Substitutions in a nanobody against a transcription factor protein

The target was a transcription factor protein, or possibly one domain of it: MIQGMETEQRVDLLLSLTNVRSESQISALKRHFVDGLNASACAAFEGIPESNFQRVIDRVQEVDAKIEQIKDLDWARFKSEK

The starting nanobody, numbered sequentially along its chain, was: QVQLQESGGGLVQAGGSLRLSCAASGTSISGYLGGWYRQAPGKEREFVATIFDDGITRYADSVKGRFTISRDNAKNTVYLQMNSLKPEDTAVYYCAVFPLYAPDSSSDNSYWGQGTQVTVSS

Modelled complex:
Amino acid sequence: MIQGMETEQRVDLLLSLTNVRSESQISALKRHFVDGLNASACAAFEGIPESNFQRVIDRVQEVDAKIEQIKDLDWARFKSEK
Amino acid sequence: QVQLQESGGGLVQAGGSLRLSCAASGTSISGYLGGWYRQAPGKEREFVATIFDDGITRYADSVKGRFTISRDNAKNTVYLQMNSLKPEDTAVYYCAVFPLYAPDSSSDNSYWGQGTQVTVSS
């Protein structure tokens, strides 16, 4: 995932695959990935420790990486040769 | 060189008011999130209030309705108006600013003031 390059819909889908439930963490995450604000500013605005917010970022990045791997496997199947 | 200087702290009776100021130098605070934090003796630093460059604000539940954060970009200053003060508001109050947009800069950091003491007596 790239700061400022995500849609709210995609972030919501990724979050649905996690156990993240905090409204402040979710708001910070969207400000970071959708609105393009720096992670430290997002955490500061929501009044959450930056280290706690970094763990949420890491969790969502892990889910995203797994989804990208699944997409690569699906593309390989569709583009497979004989 | 970015520096933040807090002022306006002091001793006040419960129910009283104080206005804290945070004057920035070395950069414009335009493009920065402004914030106030506090630390009571023996406790961790806690969030009080933040304000976006466009004026959108957020407050800790413990200060909602009593404290107001504001900013004056022409004076390069962030303010905290504290009303209906309680003894539990006693703390050192720190101003901080956070760069909102610096995606490729490894040198972009938050800046913190030295703190100003607020003491609320009953």

All structures and effects described here were computed, with predictions assessed at the binding interface, and none was measured.

When it came to Leu100Arg + Pro103Leu, predicted binding got worse. In CDR3, the binder's Leu100 had rested against target Leu37 and made a backbone hydrogen bond with Asn38, which Pro103 only grazed. A charged arginine may suit that hydrophobic neighbour poorly, but the variant could not be placed reliably, and both positions had changed.

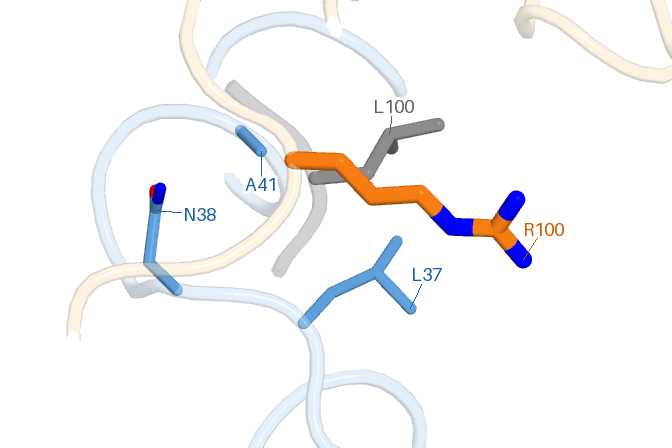
Leu100Arg is shown near target Leu37, Asn38 and Ala41, with the old side chain gray, the new one orange and the target's residues blue. Dashes in these pictures mark polar contacts in a single prediction; the text goes by what most predictions agree on, which may be fewer bonds.

Pro103Ile was assessed next, and this variant was predicted to bind about as strongly as the parent sequence, meaning the best design so far. Proline's faint touch on target Asn38 gave way to no steady contact, suggesting that it had contributed little.

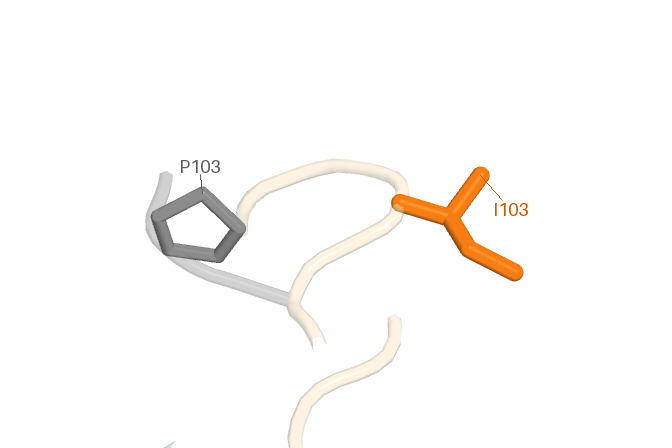
Pro103Ile is shown with the old binder laid onto the new pose and no target residue close enough to draw.

Computed binding strength for Thr50Glu + Phe98Ile seemed lower than for the parent sequence. The binder's Thr50, in CDR2, had touched target Phe45 and hydrogen-bonded to its backbone, while Phe98, in CDR3, had covered Ala41 and Ala44. The pose was uncertain, and either the new charge or the lost ring could have been responsible.

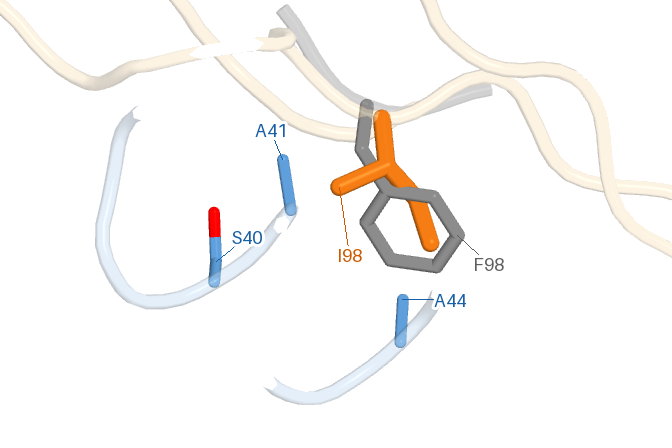
Phe98Ile is shown near target Ser40, Ala41 and Ala44, with the variant laid onto the earlier design's pose.

With Arg58Tyr, modelled binding weakened. The binder's Arg58, in CDR2, had lain against target Phe45 and Glu46, forming a salt bridge with Glu46 and a hydrogen bond to its backbone. No dependable pose emerged, but tyrosine cannot supply a positive charge, which plausibly explained the loss.

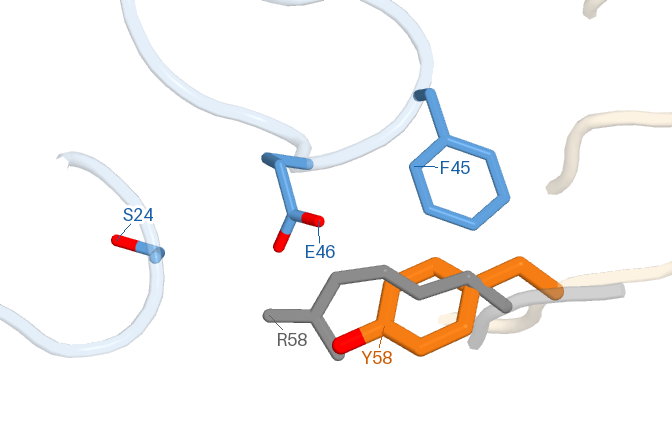
Arg58Tyr is shown near target Ser24, Phe45 and Glu46.

The Arg58Ile variant was also predicted to bind less strongly than the parent sequence. Its placement was doubtful too, though isoleucine offers neither a charge nor a side-chain hydrogen bond to target Glu46. Hydrophobic bulk alone apparently could not replace arginine.

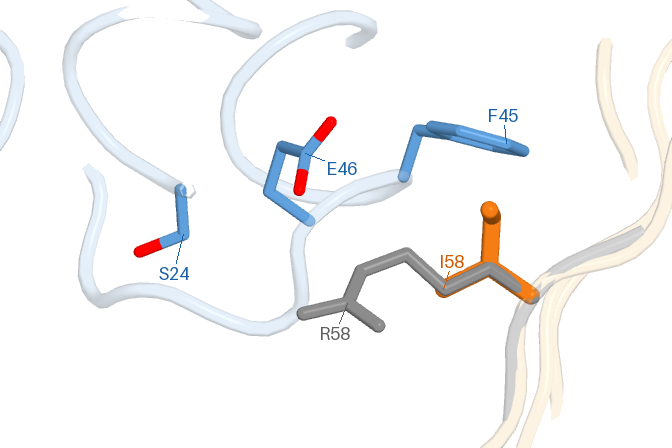
Arg58Ile is shown near target Ser24, Phe45 and Glu46, with the variant laid onto the earlier design's pose.

For Ile56Met + Phe98Leu, expected binding strength was below that of the parent sequence. The binder's Ile56, in CDR2, had only brushed target Phe45, whereas Phe98 had sat on Ala41 and Ala44. Removing that ring had now twice accompanied a decline, although never alone, and the new geometry was unresolved.

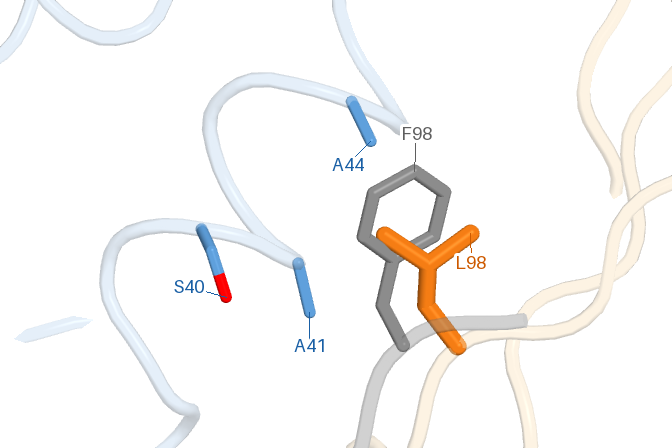
Phe98Leu is shown near target Ser40, Ala41 and Ala44.

As for Ile56Leu, predicted binding stayed roughly where it was. Exchanging similar hydrophobic side chains at the edge of target Phe45 might well matter little, although the model did not settle on a pose.

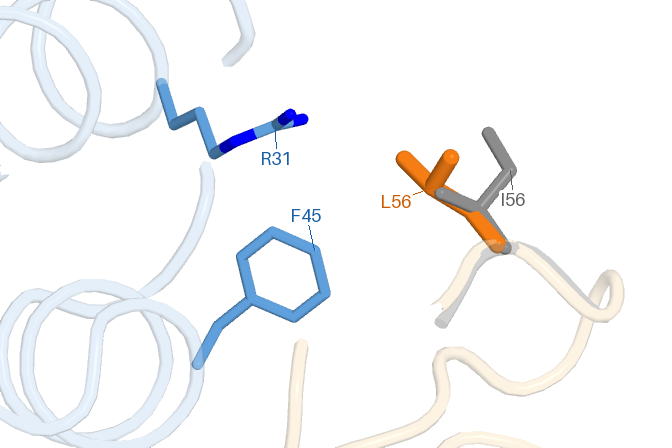
Ile56Leu is shown near target Arg31 and Phe45.

The Leu33Met + Thr50Val variant bound less strongly than the parent sequence in the prediction. The binder's Leu33, in CDR1, had nestled against target Ala41, Ala44 and Phe45. Methionine is longer and more flexible, and valine lacks the hydroxyl with which Thr50 probably bonded to the Phe45 backbone. Either could have mattered, and there was no trustworthy structure to consult.

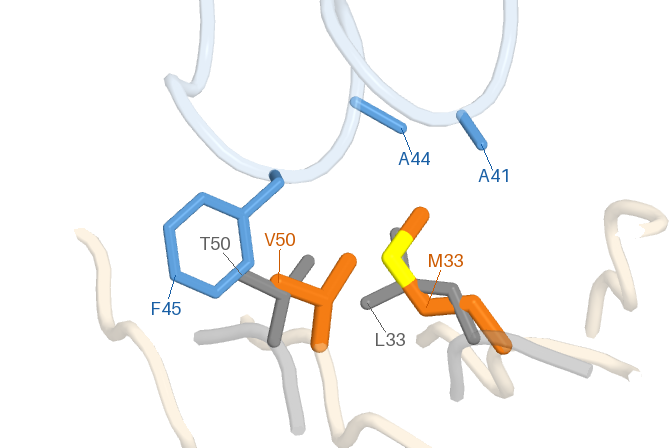
Leu33Met + Thr50Val is shown near target Ala41, Ala44 and Phe45.

Computed binding strength for Gly31Asn + Arg58Lys seemed higher than for the parent sequence. The binder's position 31, in CDR1, made no steady contact before or after. Lys58 lost the hydrogen bond to the backbone of target Glu46, but kept the salt bridge and still lay against Phe45 and Glu46. That fitted a need for positive charge, but the contacts did not explain the gain, and neither substitution could be credited alone. Both were carried forward.

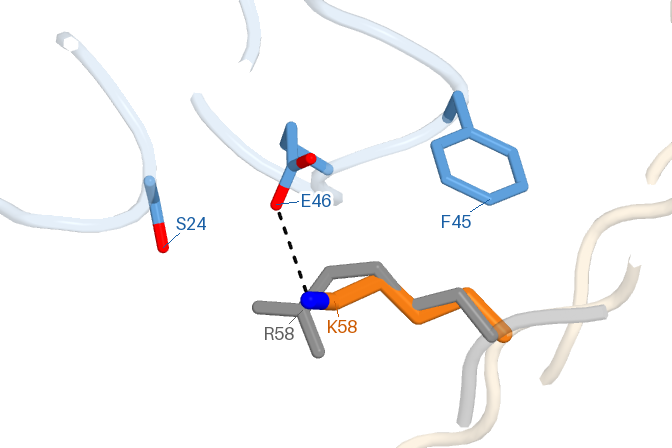
Arg58Lys is shown near target Ser24, Phe45 and Glu46.

When it came to Phe52Leu, predicted binding got far better. The binder's Phe52, in CDR2, had touched target Arg31, Leu37 and Phe45, whereas leucine touched only Phe45. Lys58 also stopped pressing against Glu46, though their salt bridge survived. Lost contacts do not explain a gain, but perhaps leucine fitted beside Phe45 more comfortably than a rigid ring. Leu52 joined the parent sequence.

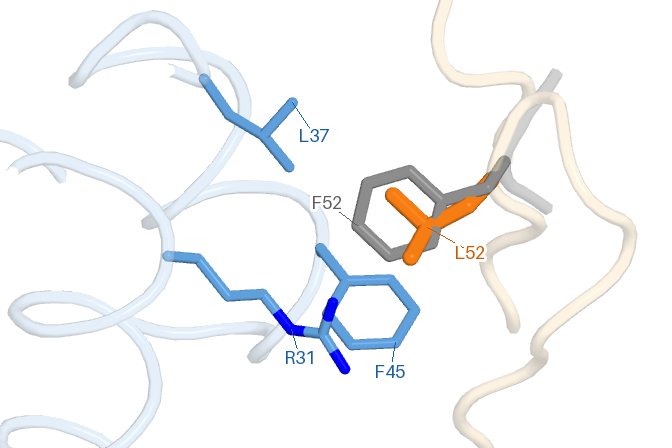
Phe52Leu is shown near target Arg31, Leu37 and Phe45.

The Leu33Phe variant was predicted to bind far less strongly than the parent sequence. It could not be positioned with confidence, but the space that leucine had occupied against target Ala41, Ala44 and Phe45 may have been the wrong shape for an aromatic ring.

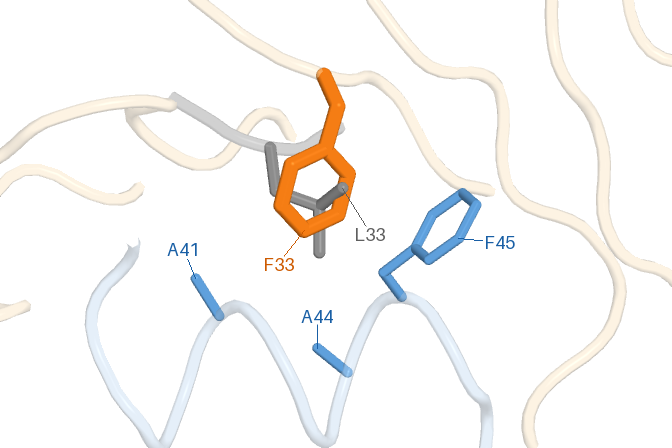
Leu33Phe is shown near target Ala41, Ala44 and Phe45.

Modelled binding strength for Leu52Trp + Lys58Arg fell far below that of the parent sequence. Yet Trp52 reached beyond target Phe45 to Arg31, Leu37 and Ala41, Arg58 regained its close contact and backbone hydrogen bond with Glu46, and the binder's Phe98 now met Ser40. A broader interface was therefore no guarantee of a better prediction. The result agreed with the earlier preference for leucine over a ring at 52, though the substitutions were not separated.

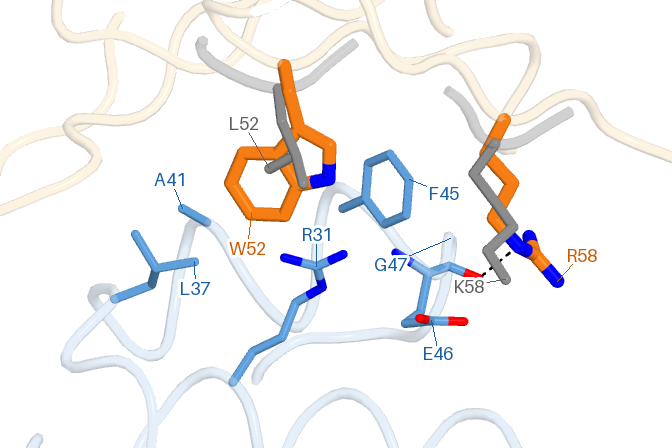
Leu52Trp + Lys58Arg is shown near target Arg31, Leu37, Ala41, Phe45, Glu46 and Gly47.

With Leu33Ile, predicted binding got much worse. Isoleucine kept the contact with target Ala41 but lost Ala44 and Phe45. The binder's framework Tyr37 gained a hydrogen bond to the Ala44 backbone, and its Tyr101 met target Gly36, but these did not compensate. Isoleucine is leucine's isomer, branched closer to the backbone, so shape seemed to matter here beyond size or hydrophobicity.

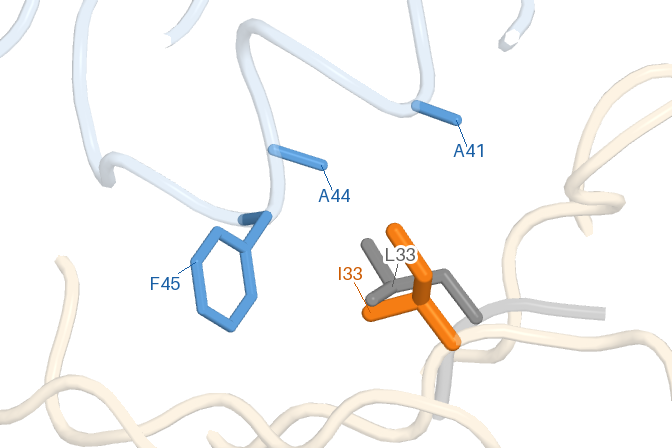
Leu33Ile is shown near target Ala41, Ala44 and Phe45.

The Leu33Trp + Phe98Tyr variant was expected to bind far less strongly than the parent sequence. Both binder positions had faced target Ala41 and Ala44, and both grew, leaving no reliable pose. Tryptophan at 33 was a natural suspect after the phenylalanine result, but the added hydroxyl at 98 could not be judged separately.

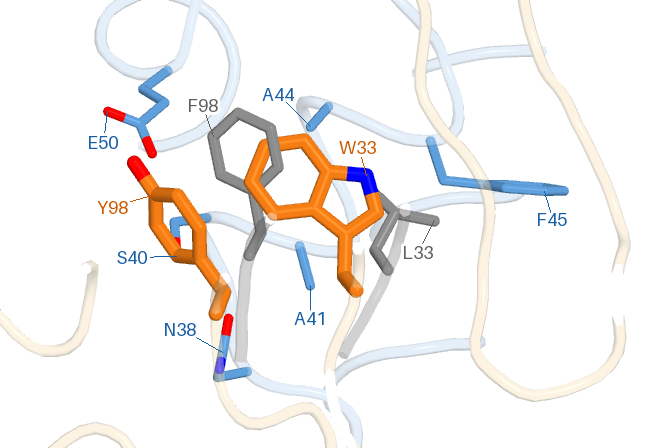
Leu33Trp + Phe98Tyr is shown near target Asn38, Ser40, Ala41, Ala44, Phe45 and Glu50.

Computed binding strength for Thr50Ala + Lys58Phe seemed far lower than for the parent sequence. The pair removed both the hydroxyl suited to the backbone of target Phe45 and the charge that had paired with Glu46. The structure was uncertain, but the outcome matched the other uncharged replacements at binder position 58.

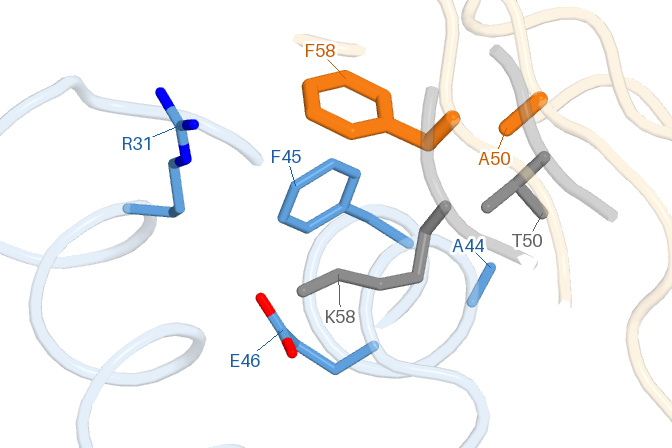
Thr50Ala + Lys58Phe is shown near target Arg31, Ala44, Phe45 and Glu46.

In the case of Leu52His + Leu100Asn, predicted binding dropped sharply. The binder's two leucines had lain against target Phe45 and Leu37, respectively, and both became polar. That probably suited these hydrophobic surfaces poorly, although no firm pose was available to show it.

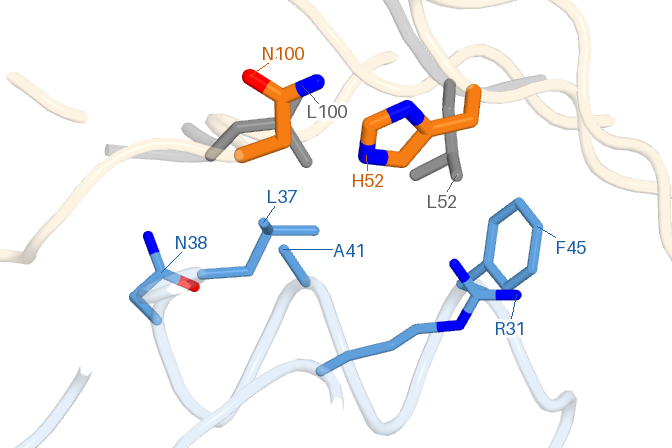
Leu52His + Leu100Asn is shown near target Arg31, Leu37, Asn38, Ala41 and Phe45.

The Leu52Val + Leu100Met variant was likewise predicted to bind far less strongly than the parent sequence. Both side chains stayed hydrophobic, so polarity could not be the whole story at these positions. Valine may have fallen short of target Phe45, or methionine may have fitted Leu37 poorly, but the placement was too doubtful to tell.

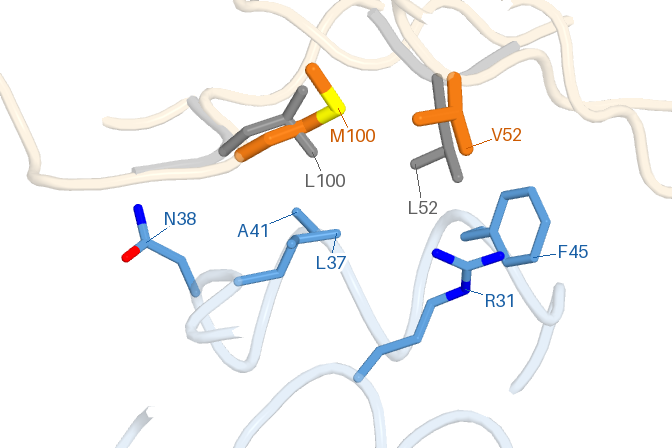
Leu52Val + Leu100Met is shown near target Arg31, Leu37, Asn38, Ala41 and Phe45.

Modelled binding strength for Pro99Phe seemed lower than for the parent sequence. The backbone of the binder's Pro99, in CDR3, had hydrogen-bonded to target Asn38, whereas phenylalanine merely skimmed Asn38 and Ala41. A new backbone hydrogen bond from binder Ala102 to target Gln3 did not make up the difference. Proline's rigidity may have held the loop in a shape suited to Asn38.

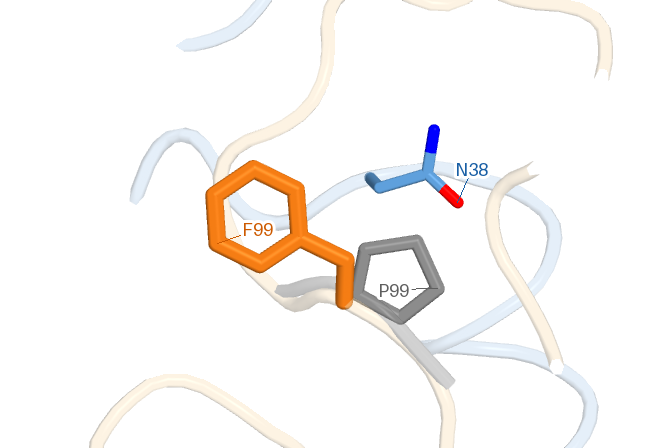
Pro99Phe is shown near target Asn38.

When it came to Phe98Trp + Pro103Gly, predicted binding got better. The binder's Trp98 kept the contacts with target Ala41 and Ala44 and extended to Ser40, while position 103 had no steady contact before or after. A broad ring plausibly covered these small helical residues well, but glycine could also have altered the loop, so the credit belonged to the pair. Both were kept.

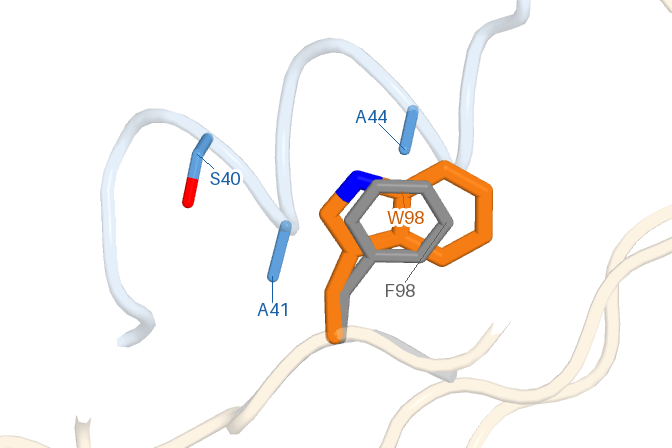
Phe98Trp is shown near target Ser40, Ala41 and Ala44.

The best design overall thus carried Gly31Asn + Phe52Leu + Arg58Lys + Phe98Trp + Pro103Gly. It had a confidently modelled interface and was predicted to bind far better than the starting nanobody.

Its sequence was: QVQLQESGGGLVQAGGSLRLSCAASGTSISNYLGGWYRQAPGKEREFVATILDDGITKYADSVKGRFTISRDNAKNTVYLQMNSLKPEDTAVYYCAVWPLYAGDSSSDNSYWGQGTQVTVSS

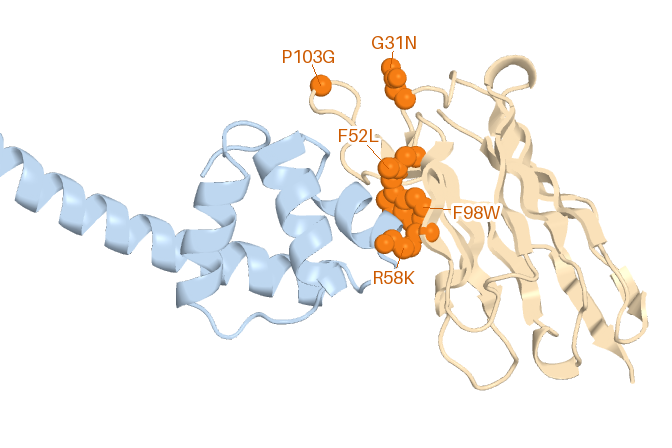
The whole final complex is shown with the target pale blue, the binder pale orange and the side chains that differ from the start as orange spheres.

The predictions favored a closely fitted hydrophobic cover for the target's helical Ala41, Ala44 and Phe45. On the binder, that meant leucine at 33, leucine at 52 and, on evidence from paired substitutions, a large aromatic side chain at 98, where tryptophan also reached target Ser40. Binder Ile56 added contact with Phe45, and framework Phe47 rested on target Gly47.

Around this patch, they favored a positive charge at binder position 58 for target Glu46, with lysine in the best design, and retaining Thr50 for the backbone of Phe45. They also favored keeping binder Pro99, Leu100, Tyr101 and Ala102, whose backbone hydrogen-bonded to target Asn38 while Leu100 and Tyr101 lay against Leu37. Thr50 and Leu100 were only ever changed in pairs, so their case was less certain.

The changes to avoid, by these predictions, were rings or isoleucine at binder position 33, rings at 52, uncharged residues at 58 and phenylalanine in place of Pro99. Throughout, a side chain's shape and charge appeared to matter more than how much of the target it touched.